This case follows a small designed protein of 94 residues, the binder, as its side chains are replaced against one face of a bacterial target, an SRPBCC family protein from an unclassified member of the Gemmatimonadota.

Target sequence: MGPVSFTYSSTVPAPIDKVFALISNPARMPEWLPRCVDVKATTHDKSPGKGARYKLTFQRDVHQHESVIEIIDFSPPHTFGWVEIYHRAGSKTFFGLGFEGGSTKVTFKHIWVPNGFRSWLNGQFYRRRNAHRMFDGLINNLRKALIR

Starting binder sequence: DDDDDDDFFDFFFDEEENKEFSKLMDKMEKQFEKEYTELLKKFKELAKKNPHFNPKEFKKQIAKELQQLVDIFFEQLLELDELLDEKEKEKEEQ

Structure prediction before any mutation:
């Protein structure tokens, strides 16, 4: 099966530099990335940027999920992205920021490789819907964090 | 084969939607398995009766028949997805 991707965009009423500073710093991910409760750097003495690795912890009720990511795109103030490592799917996540009249257009893109036909169908419909809900939550958190 | 790697997006599931998609996916898998088994039986009988039976052509014919089934399943998933979108829109208007 080939890669599957989905893309969502929305506008945040904040300057692009403020949006980028928040989303491109992994230590701040619990402030805006829904369900993210902890972030730990796993590459010694490495500033945020391409090649730096982090362990993200997500939680819903009593269930936790850990993901190790490596930054693969870091181009201030426009793009930030990572790949999930030590994971069979090897999913990639990208944030693209654009100017929009004093506000910022935030574009989220997620790419992954299904492991079979059921996984591919699930990705086209069910997983896409879940990702849309996550994106809506993310945008709401960005608005709350950046509008003061 | 179930993916042993949990996905962070699973944390954002809607229980009702999950049930609807799972039911349709389970039906589709069962129907796919049934059709594949029936096709294999049919072509095994053809192989017994025809000394010039070509396994390569058999595989092509199976793939074609199963692709038609896949197309039907995709249309059903599209319909469910549109129905769920309509339900979400109705909730937002309330």
């Amino acid at each position: 099966m080939g890669p599957v991707s989905f893309t969502y965009s929305s506008t945040v009423p904040a300057p692009i530099d403020k949006v980028f500073a928040l989303i491109s710093n992994p230590a701040r991910m619990p402030e805006w990335l829904p369900r993210c409760v902890d972030v730990k750097a796993t590459t010694h003495d490495k500033s945020p940027g391409k090649g730096a690795r982090y362990k993200l912890t997500f939680q819903r009720d009593v269930h936790q999920h850990e993901s190790v990511i490596e930054i693969i795109d870091f181009s201030p103030p426009h793009t930030f992205g990572w790949v999930e490592i030590y994971h069979r799917a090897g999913s990639k996540t990208f944030f693209g920021l654009g100017f929009e009249g004093g506000s910022t257009k935030v574009t989220f893109k997620h790419i992954w490789v299904p492991n079979g036909f059921r996984s591919w169908l699930n990705g086209q419909f069910y997983r896409r819907r879940n990702a849309h809900r996550m994106f809506d939550g993310l945008i709401n958190n960005l608005r709350k964090a950046l509008i003061r | 084969d179930d993916d042993d790697d949990d996905d962070f997006f699973d944390f954002f599931f809607d229980e009702e939607e999950n049930k609807e998609f799972s039911k349709l996916m389970d039906k589709m898998e069962k129907q796919f398995e049934k059709e594949y088994t029936e096709l294999l039986k049919k072509f095994k009988e053809l192989a017994k009766k025809n000394p010039h039976f070509n396994p390569k052509e058999f595989k092509k014919q199976i793939a074609k028949e199963l692709q038609q089934l896949v197309d039907i399943f995709f249309e059903q998933l599209l319909e469910l997805d549109e129905l769920l979108d309509e339900k979400e829109k109705e909730k937002e208007e309330q």

The starting design has a short first helix and two long ones. Helix 1 is rich in phenylalanine and sits between the target's strands and its long closing helix. There Phe8 meets the target's Leu33, Phe58 and Met134, while Phe9 reaches Phe6, Phe108, His110, Arg127, Ala131 and Met134. Phe11 lies along the strand residues around Arg60 and His65, and Phe12 lies against Pro34, Arg35, Asn130 and Met134. Helices 2 and 3 run beside the target's helical segment. Their Phe21, Met25, Phe74, Leu77 and Leu78 cover the target's Trp120, Leu121 and Phe125, and their acids, among them Glu17, Asp26, Glu29, Asp85 and Glu88, pair with the target's Arg118, Arg129 and Arg133. In the loop before helix 1, Asp7 forms a salt bridge with the target's Arg127.

Both the structures and the changes in binding described here are a computational model's predictions; none has been observed in an experiment. Each trial is compared with the working design, the best one so far.

### Trial 1: F9L

The replacement F9L, in helix 1, is predicted to be helpful, and it enters the working design. Phe9 fills a greasy pocket lined by the target's Phe6, Phe108, His110, Arg127, Ala131 and Met134. Leu9 keeps Phe6, His110, Ala131 and Met134 but gives up Phe108 and Arg127. Nearby, the binder's Asp7 gains hydrogen bonds to the target's Ser91 and His110. A plausible reading is that a smaller, still greasy side chain suits this pocket better.

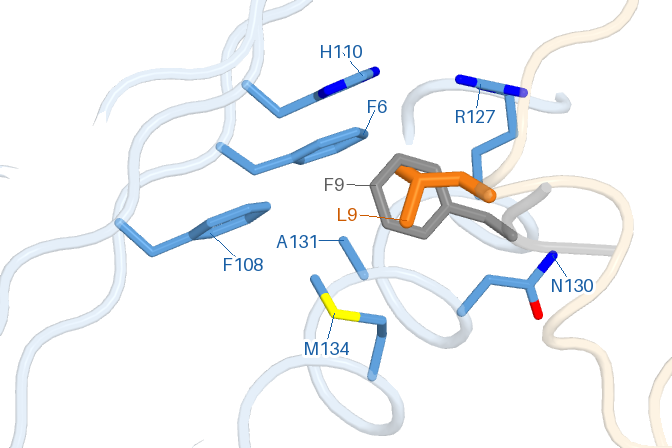
F9L, with the old side chain in gray, the new one in orange and the target's residues, including Phe6, His110, Ala131 and Met134, in blue. Dashes in these pictures mark polar contacts in a single prediction; only those that persist from model to model count as bonds in the text.

### Trial 2: D7Y + F11I + L84W

With D7Y, F11I and L84W made together, predicted affinity is lower, and the working design stays as it was. Asp7 pairs with the target's Arg127 and hydrogen-bonds to Ser91 and His110. Phe11 lies against Arg60, His63, Gln64 and His65, and Leu84 rests on Arg129. The model gives no reliable placement for the variant, so its new contacts cannot be described. Losing the negative charge of Asp7 beside Arg127 may contribute, but the three effects cannot be separated.

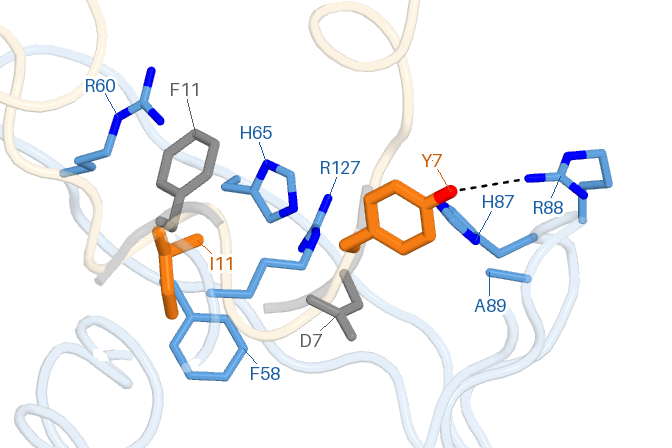
D7Y and F11I near the target's Arg60, His65, His87 and Arg127.

### Trial 3: D3T + F12R

D3T joined with F12R is predicted to be severely damaging, so neither replacement is kept. Asp3, near the start of the chain, has no lasting contact with the target. Phe12, in helix 1, packs against the target's Pro34, Arg35, Arg133 and Met134. The variant's pose is too uncertain to read. A likely factor is charge: F12R brings a positive side chain to a place where the target already has Arg35 and Arg133.

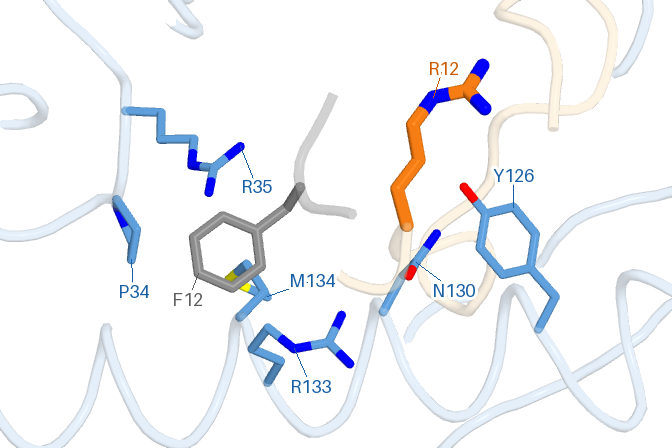
F12R, laid onto the earlier design's pose, beside the target's Pro34, Arg35, Arg133 and Met134.

### Trial 4: D2N + V70A

Computed binding goes up when D2N and V70A are made together, and both are carried forward. Residue 2 touches nothing steadily before or after. In helix 3, Val70 only grazes the target's Phe117, and Ala70 loses even that. The binder's Met28, from helix 2, now packs against Phe117 and Leu121, and Phe74 regains Trp120. Perhaps the smaller alanine leaves room for Met28, though the pair was not tested apart.

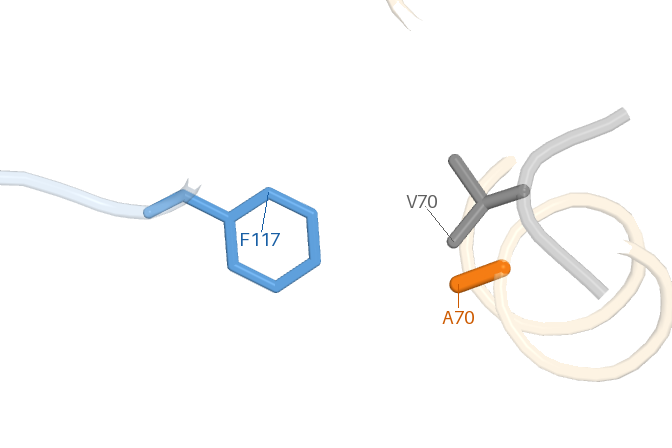
V70A and the target's Phe117.

### Trial 5: D5E + F11S + F74M

The trio D5E, F11S and F74M is predicted to be strongly harmful and is dropped. Asp5 has a salt bridge with the target's Arg88, whereas Glu5 only rests on His87. Phe11 spans Phe58, Gln59, Arg60, His63, Gln64 and His65; Ser11 reaches just Arg35 and Phe58, though its backbone hydrogen bond to Arg35 survives. In helix 3, Phe74 covers Trp120, Leu121 and Phe125, while Met74 touches Trp120 and Gln124. The simplest inference is that too much contact surface is lost at once, with no single replacement to blame.

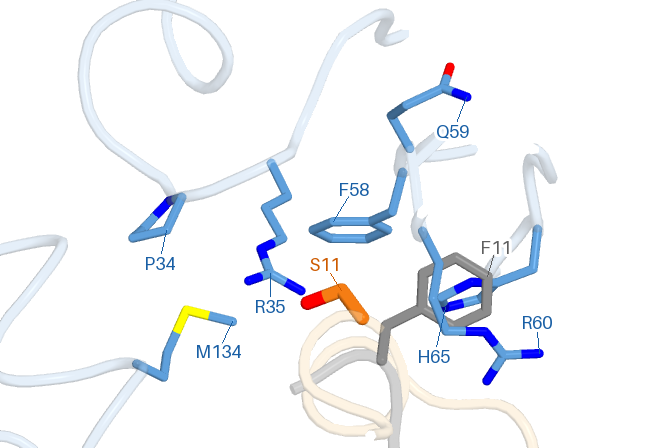
F11S near the target's Arg35, Phe58, Arg60 and His65.

### Trial 6: E17F + F74L

Predicted affinity falls steeply with E17F and F74L, and the working design is unchanged. Glu17, in helix 2, forms salt bridges with the target's Arg129 and Arg133, and Phe74 packs against Trp120, Leu121 and Phe125. The model does not place the variant with confidence. Removing an acid that faces two arginines is a reasonable suspect, but this pairing cannot isolate it.

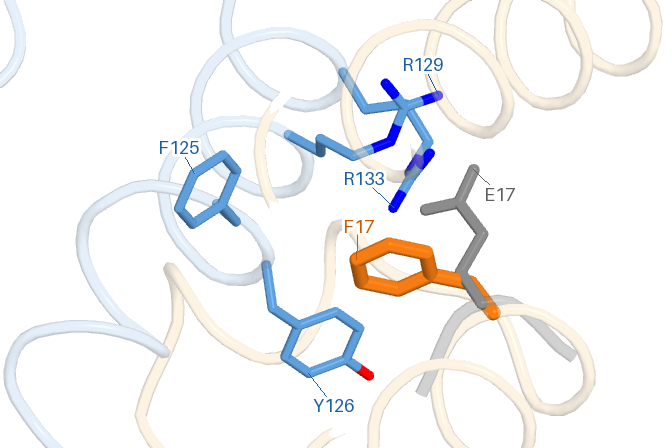
E17F, laid onto the earlier design's pose, near the target's Phe125, Tyr126, Arg129 and Arg133.

### Trial 7: F11Q + F13G + N18F

Made together, F11Q, F13G and N18F are predicted to be advantageous, and all three join the working design. Gln11 touches fewer target residues than Phe11, only Phe58 and His65, but keeps the backbone hydrogen bond to Arg35. Phe13, in the loop after helix 1, packs on Arg60 and Tyr126; Gly13 merely brushes Tyr126, Asn130 and Arg133. In helix 2, Phe18 stays on Tyr126, where Asn18 was. One inference is that an aromatic side chain at 18 suits Tyr126 better than a polar one, though the gain belongs to the set.

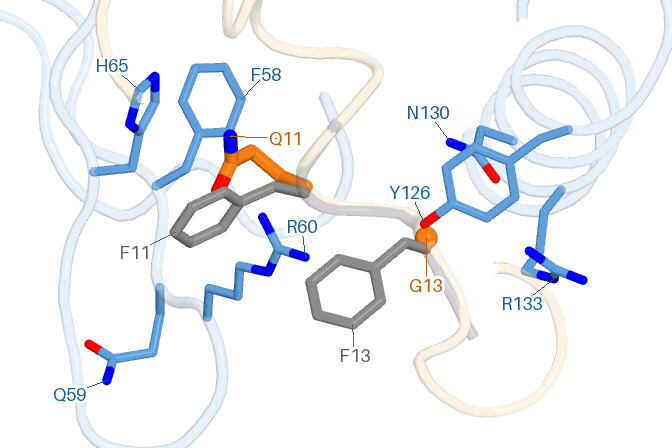
F11Q and F13G with the target's Phe58, Arg60, His65 and Tyr126.

### Trial 8: D7N + D14S + E15D

D7N, D14S and E15D together are predicted to be harmful, and none is kept. Asn7 still hydrogen-bonds to the target's His110, but the salt bridge with Arg127 and the hydrogen bond to Ser91 are gone. Residue 14 only skims the target in either form. Asp15 gains a salt bridge with Arg60, yet it also sits close to the target's Asp61, a like charge. The lost charge pairing at Asp7 probably matters, but the trial does not prove it.

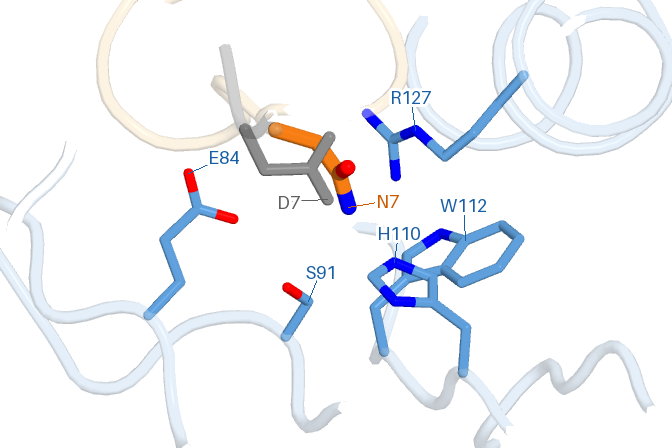
D7N with the target's Glu84, Ser91, His110 and Arg127.

### Trial 9: F8P + D10F + F21I

For F8P, D10F and F21I, computed binding goes down by a wide margin, and the working design stands. Phe8 packs on the target's Phe58, Trp82, Thr93 and Met134; Pro8 moves to Phe58 and His65. Asp10 gives up its salt bridge with Arg127, and Phe10 enters the pocket around Phe6, Phe108 and Met134. Ile21 keeps Phe125 but loses Tyr126 and Arg129. The whole pose shifts, and Asp7 loses its links to Arg127 and His110. Proline's poor fit within a helix may be part of the cause.

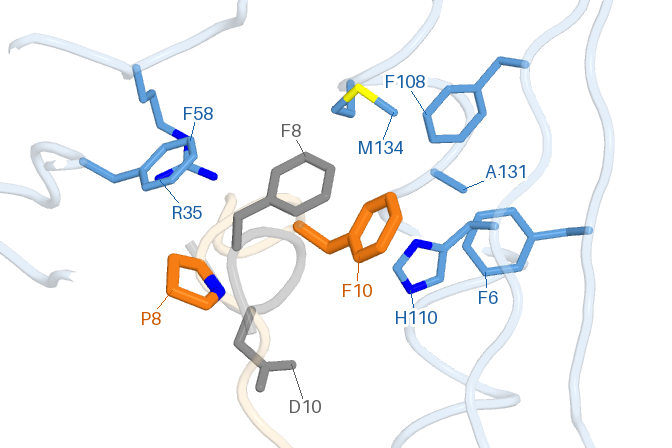
F8P and D10F with the target's Phe6, Phe58, Phe108, His110 and Met134.

### Trial 10: E17F

Tested alone, E17F is predicted to be highly damaging, and Glu17 remains. Phe17 still packs on the target's Tyr126 and Arg129, just as Glu17 does, but both salt bridges, to Arg129 and Arg133, vanish. The binder's Asp14 picks up a salt bridge with Arg129, which evidently does not compensate. With packing retained and charge lost, the negative charge is the likely asset here.

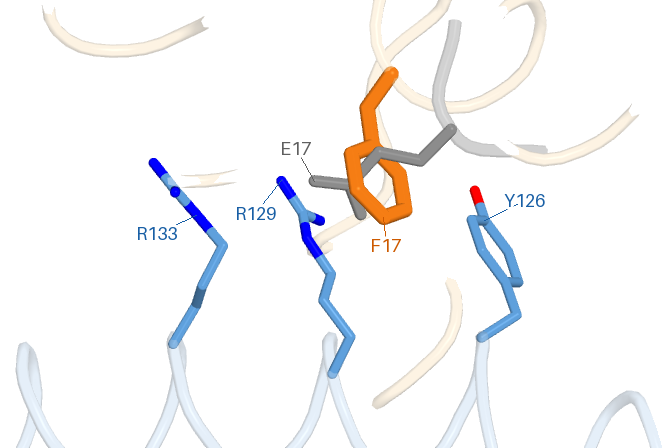
E17F beside the target's Tyr126, Arg129 and Arg133.

### Trial 11: F18I + E88W

F18I combined with E88W leaves predicted affinity far lower, and both are set aside. Ile18 still packs on the target's Tyr126. Glu88, near the end of helix 3, has salt bridges with Arg129 and Arg133, whereas Trp88 only brushes Asp136. Asp7 also loses its contacts with Ser91 and His110. The clearest local loss is again an acid facing arginines, although F18I may share the cost.

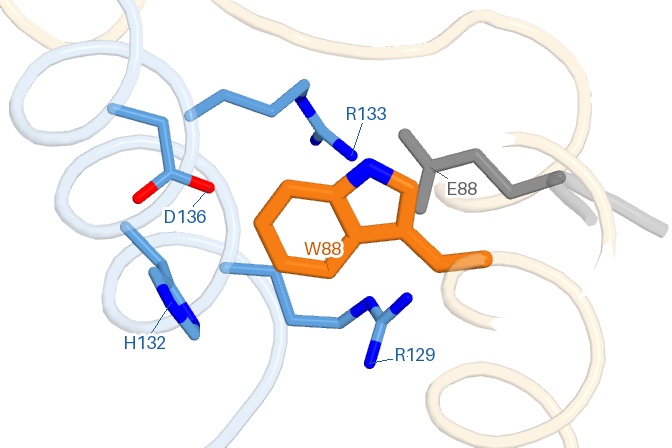
E88W near the target's Arg129, His132, Arg133 and Asp136.

### Trial 12: F8Y + E17P + L78T

The combination of F8Y, E17P and L78T is predicted to be very harmful and goes no further. Tyr8 keeps Phe58, Trp82 and Met134 and adds a hydrogen bond to the target's Thr93. Pro17, however, has no steady contact where Glu17 held Arg129 and Arg133, and Thr78 leaves Phe125 to graze His132. The pose shifts as well. Loss of the acid at 17 fits the result of E17F alone, but the shares of the other two are unknown.

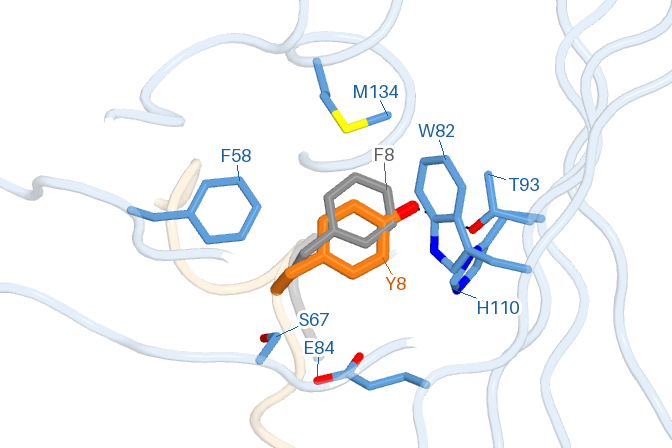
F8Y among the target's Phe58, Trp82, Thr93 and Met134.

### Trial 13: F8M + L77Y

F8M with L77Y sends computed binding sharply down, so Phe8 and Leu77 stay. Met8 holds on to Phe58, Trp82 and Met134 but loses Thr93. In helix 3, Tyr77 keeps Phe125 and reaches Arg129, but loses Leu121. Around it, the binder's Met28 loses Phe117 and Phe74 loses Leu121. Tyrosine's bulk may disturb this packing; the contacts alone do not account for so large a drop.

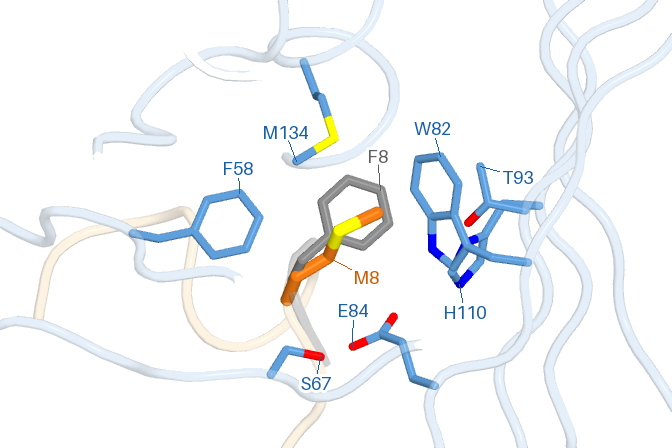
F8M among the target's Phe58, Trp82, Thr93 and Met134.

### Trial 14: D6V

D6V is predicted to be harmless: computed binding is about the same, and the working design keeps Asp6. The residue lies in the loop before helix 1, where its backbone hydrogen-bonds to the target's His87. Val6 preserves that bond and adds packing on His65. Since the backbone makes the main contact, the side chain may matter little.

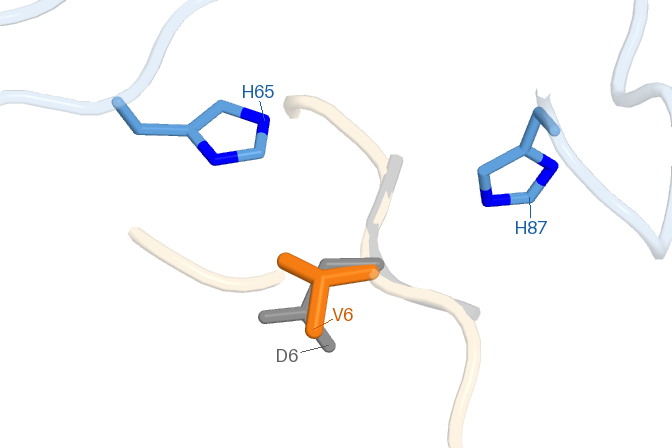
D6V with the target's His65 and His87.

### Trial 15: Q11W + E29W

Q11W and E29W, made together, are predicted to be gravely damaging, and neither is adopted. Trp11 pushes into the area around Leu33, Phe58, Trp82, Thr93, Phe108 and Met134, much of it Phe8's territory. Trp29 rests on Phe117 and gives up Glu29's salt bridge with the target's Arg118. The pose shifts, and Asp7 loses Ser91. Tryptophan's size at position 11 could displace its neighbors, but E29W is not ruled out as a cause.

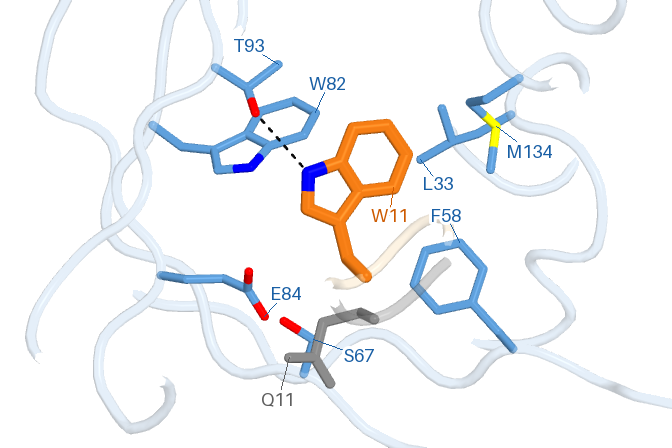
Q11W, with the old binder laid onto the new pose, near the target's Leu33, Phe58, Trp82 and Met134.

### Trial 16: Q11E

Q11E makes next to no difference to predicted affinity, and Gln11 is retained. Glu11 has the same contacts as Gln11: packing on the target's Phe58 and His65, plus the backbone hydrogen bond to Arg35. The two side chains are nearly equal in size, which may be why the added charge changes little.

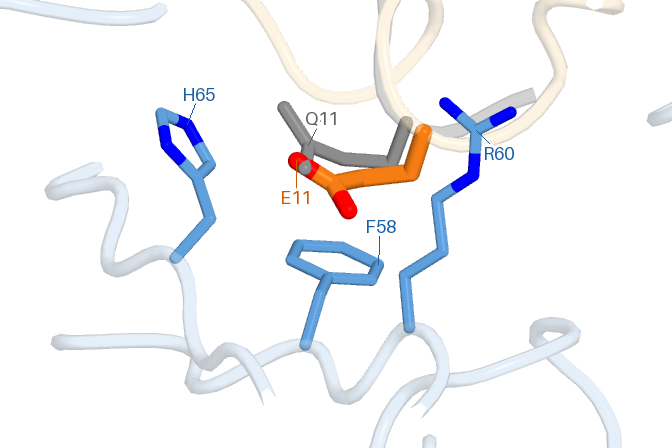
Q11E beside the target's Phe58, Arg60 and His65.

### Trial 17: D3Y + L77M

With D3Y and L77M together, predicted affinity rises, and both enter the working design. Tyr3 lightly touches the target's Tyr86, His87 and Arg88, where Asp3 had no steady contact. Met77 packs on Leu121 and Phe125 exactly as Leu77 does. Elsewhere, the binder's Phe32 and Ala70 now pack on Phe117. These modest shifts do not clearly explain the gain, nor which replacement brings it.

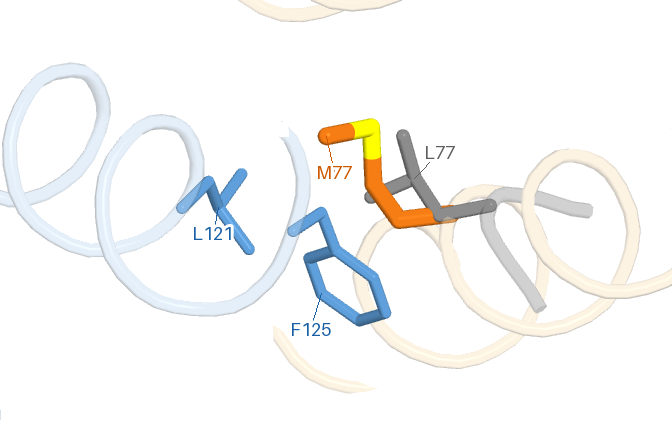
L77M against the target's Leu121 and Phe125.

### The final design

The last working design is the best of all, with predicted binding far stronger than the start. It carries D2N, D3Y, F9L, F11Q, F13G, N18F, V70A and L77M.

Final binder sequence: DNYDDDDFLDQFGDEEEFKEFSKLMDKMEKQFEKEYTELLKKFKELAKKNPHFNPKEFKKQIAKELQQLADIFFEQMLELDELLDEKEKEKEEQ

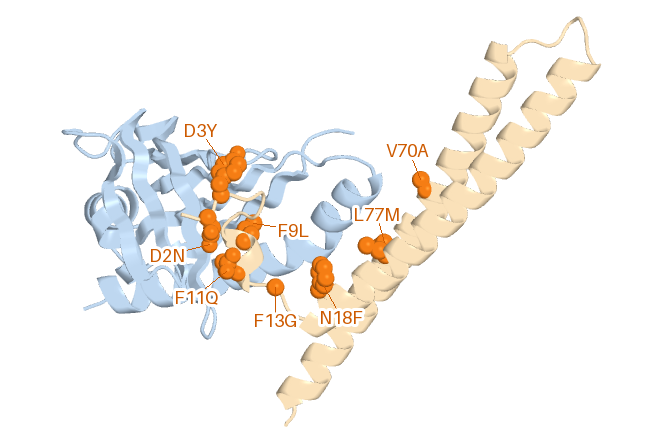
The whole final complex, with the target in pale blue, the binder in pale orange and the side chains that differ from the start as orange spheres.

### What this target wants from a binder

The predictions favor a greasy helix 1 wedged between strands and helix, held by acids that face the target's arginines. The firmest lesson is at position 17: glutamate meets Arg129 and Arg133, and phenylalanine in its place is predicted to be costly even alone. Acids at 7, 29 and 88 look similarly useful, facing Arg127, Arg118 and the Arg129–Arg133 pair, but their replacements were tried only in company.

In the pocket around Phe6, His110, Ala131 and Met134, leucine at 9 is favored over phenylalanine. Phenylalanine at 8 and 12 looks worth keeping: every set that changes either is predicted to do much worse, though none isolates the cause. Position 11 accepts glutamine or glutamate equally, while tryptophan there arrives with a heavy predicted loss, shared with E29W.

Along helices 2 and 3, the target's Phe117, Leu121 and Phe125 call for greasy side chains. Phenylalanine at 74 and methionine at 77 serve in the best design, as does a small alanine at 70, beside Met28 and Phe32. What to avoid, on these predictions, is trading an acid that faces arginine for an aromatic, placing positive charge near Arg35 and Arg133, and judging a replacement by its contact area alone.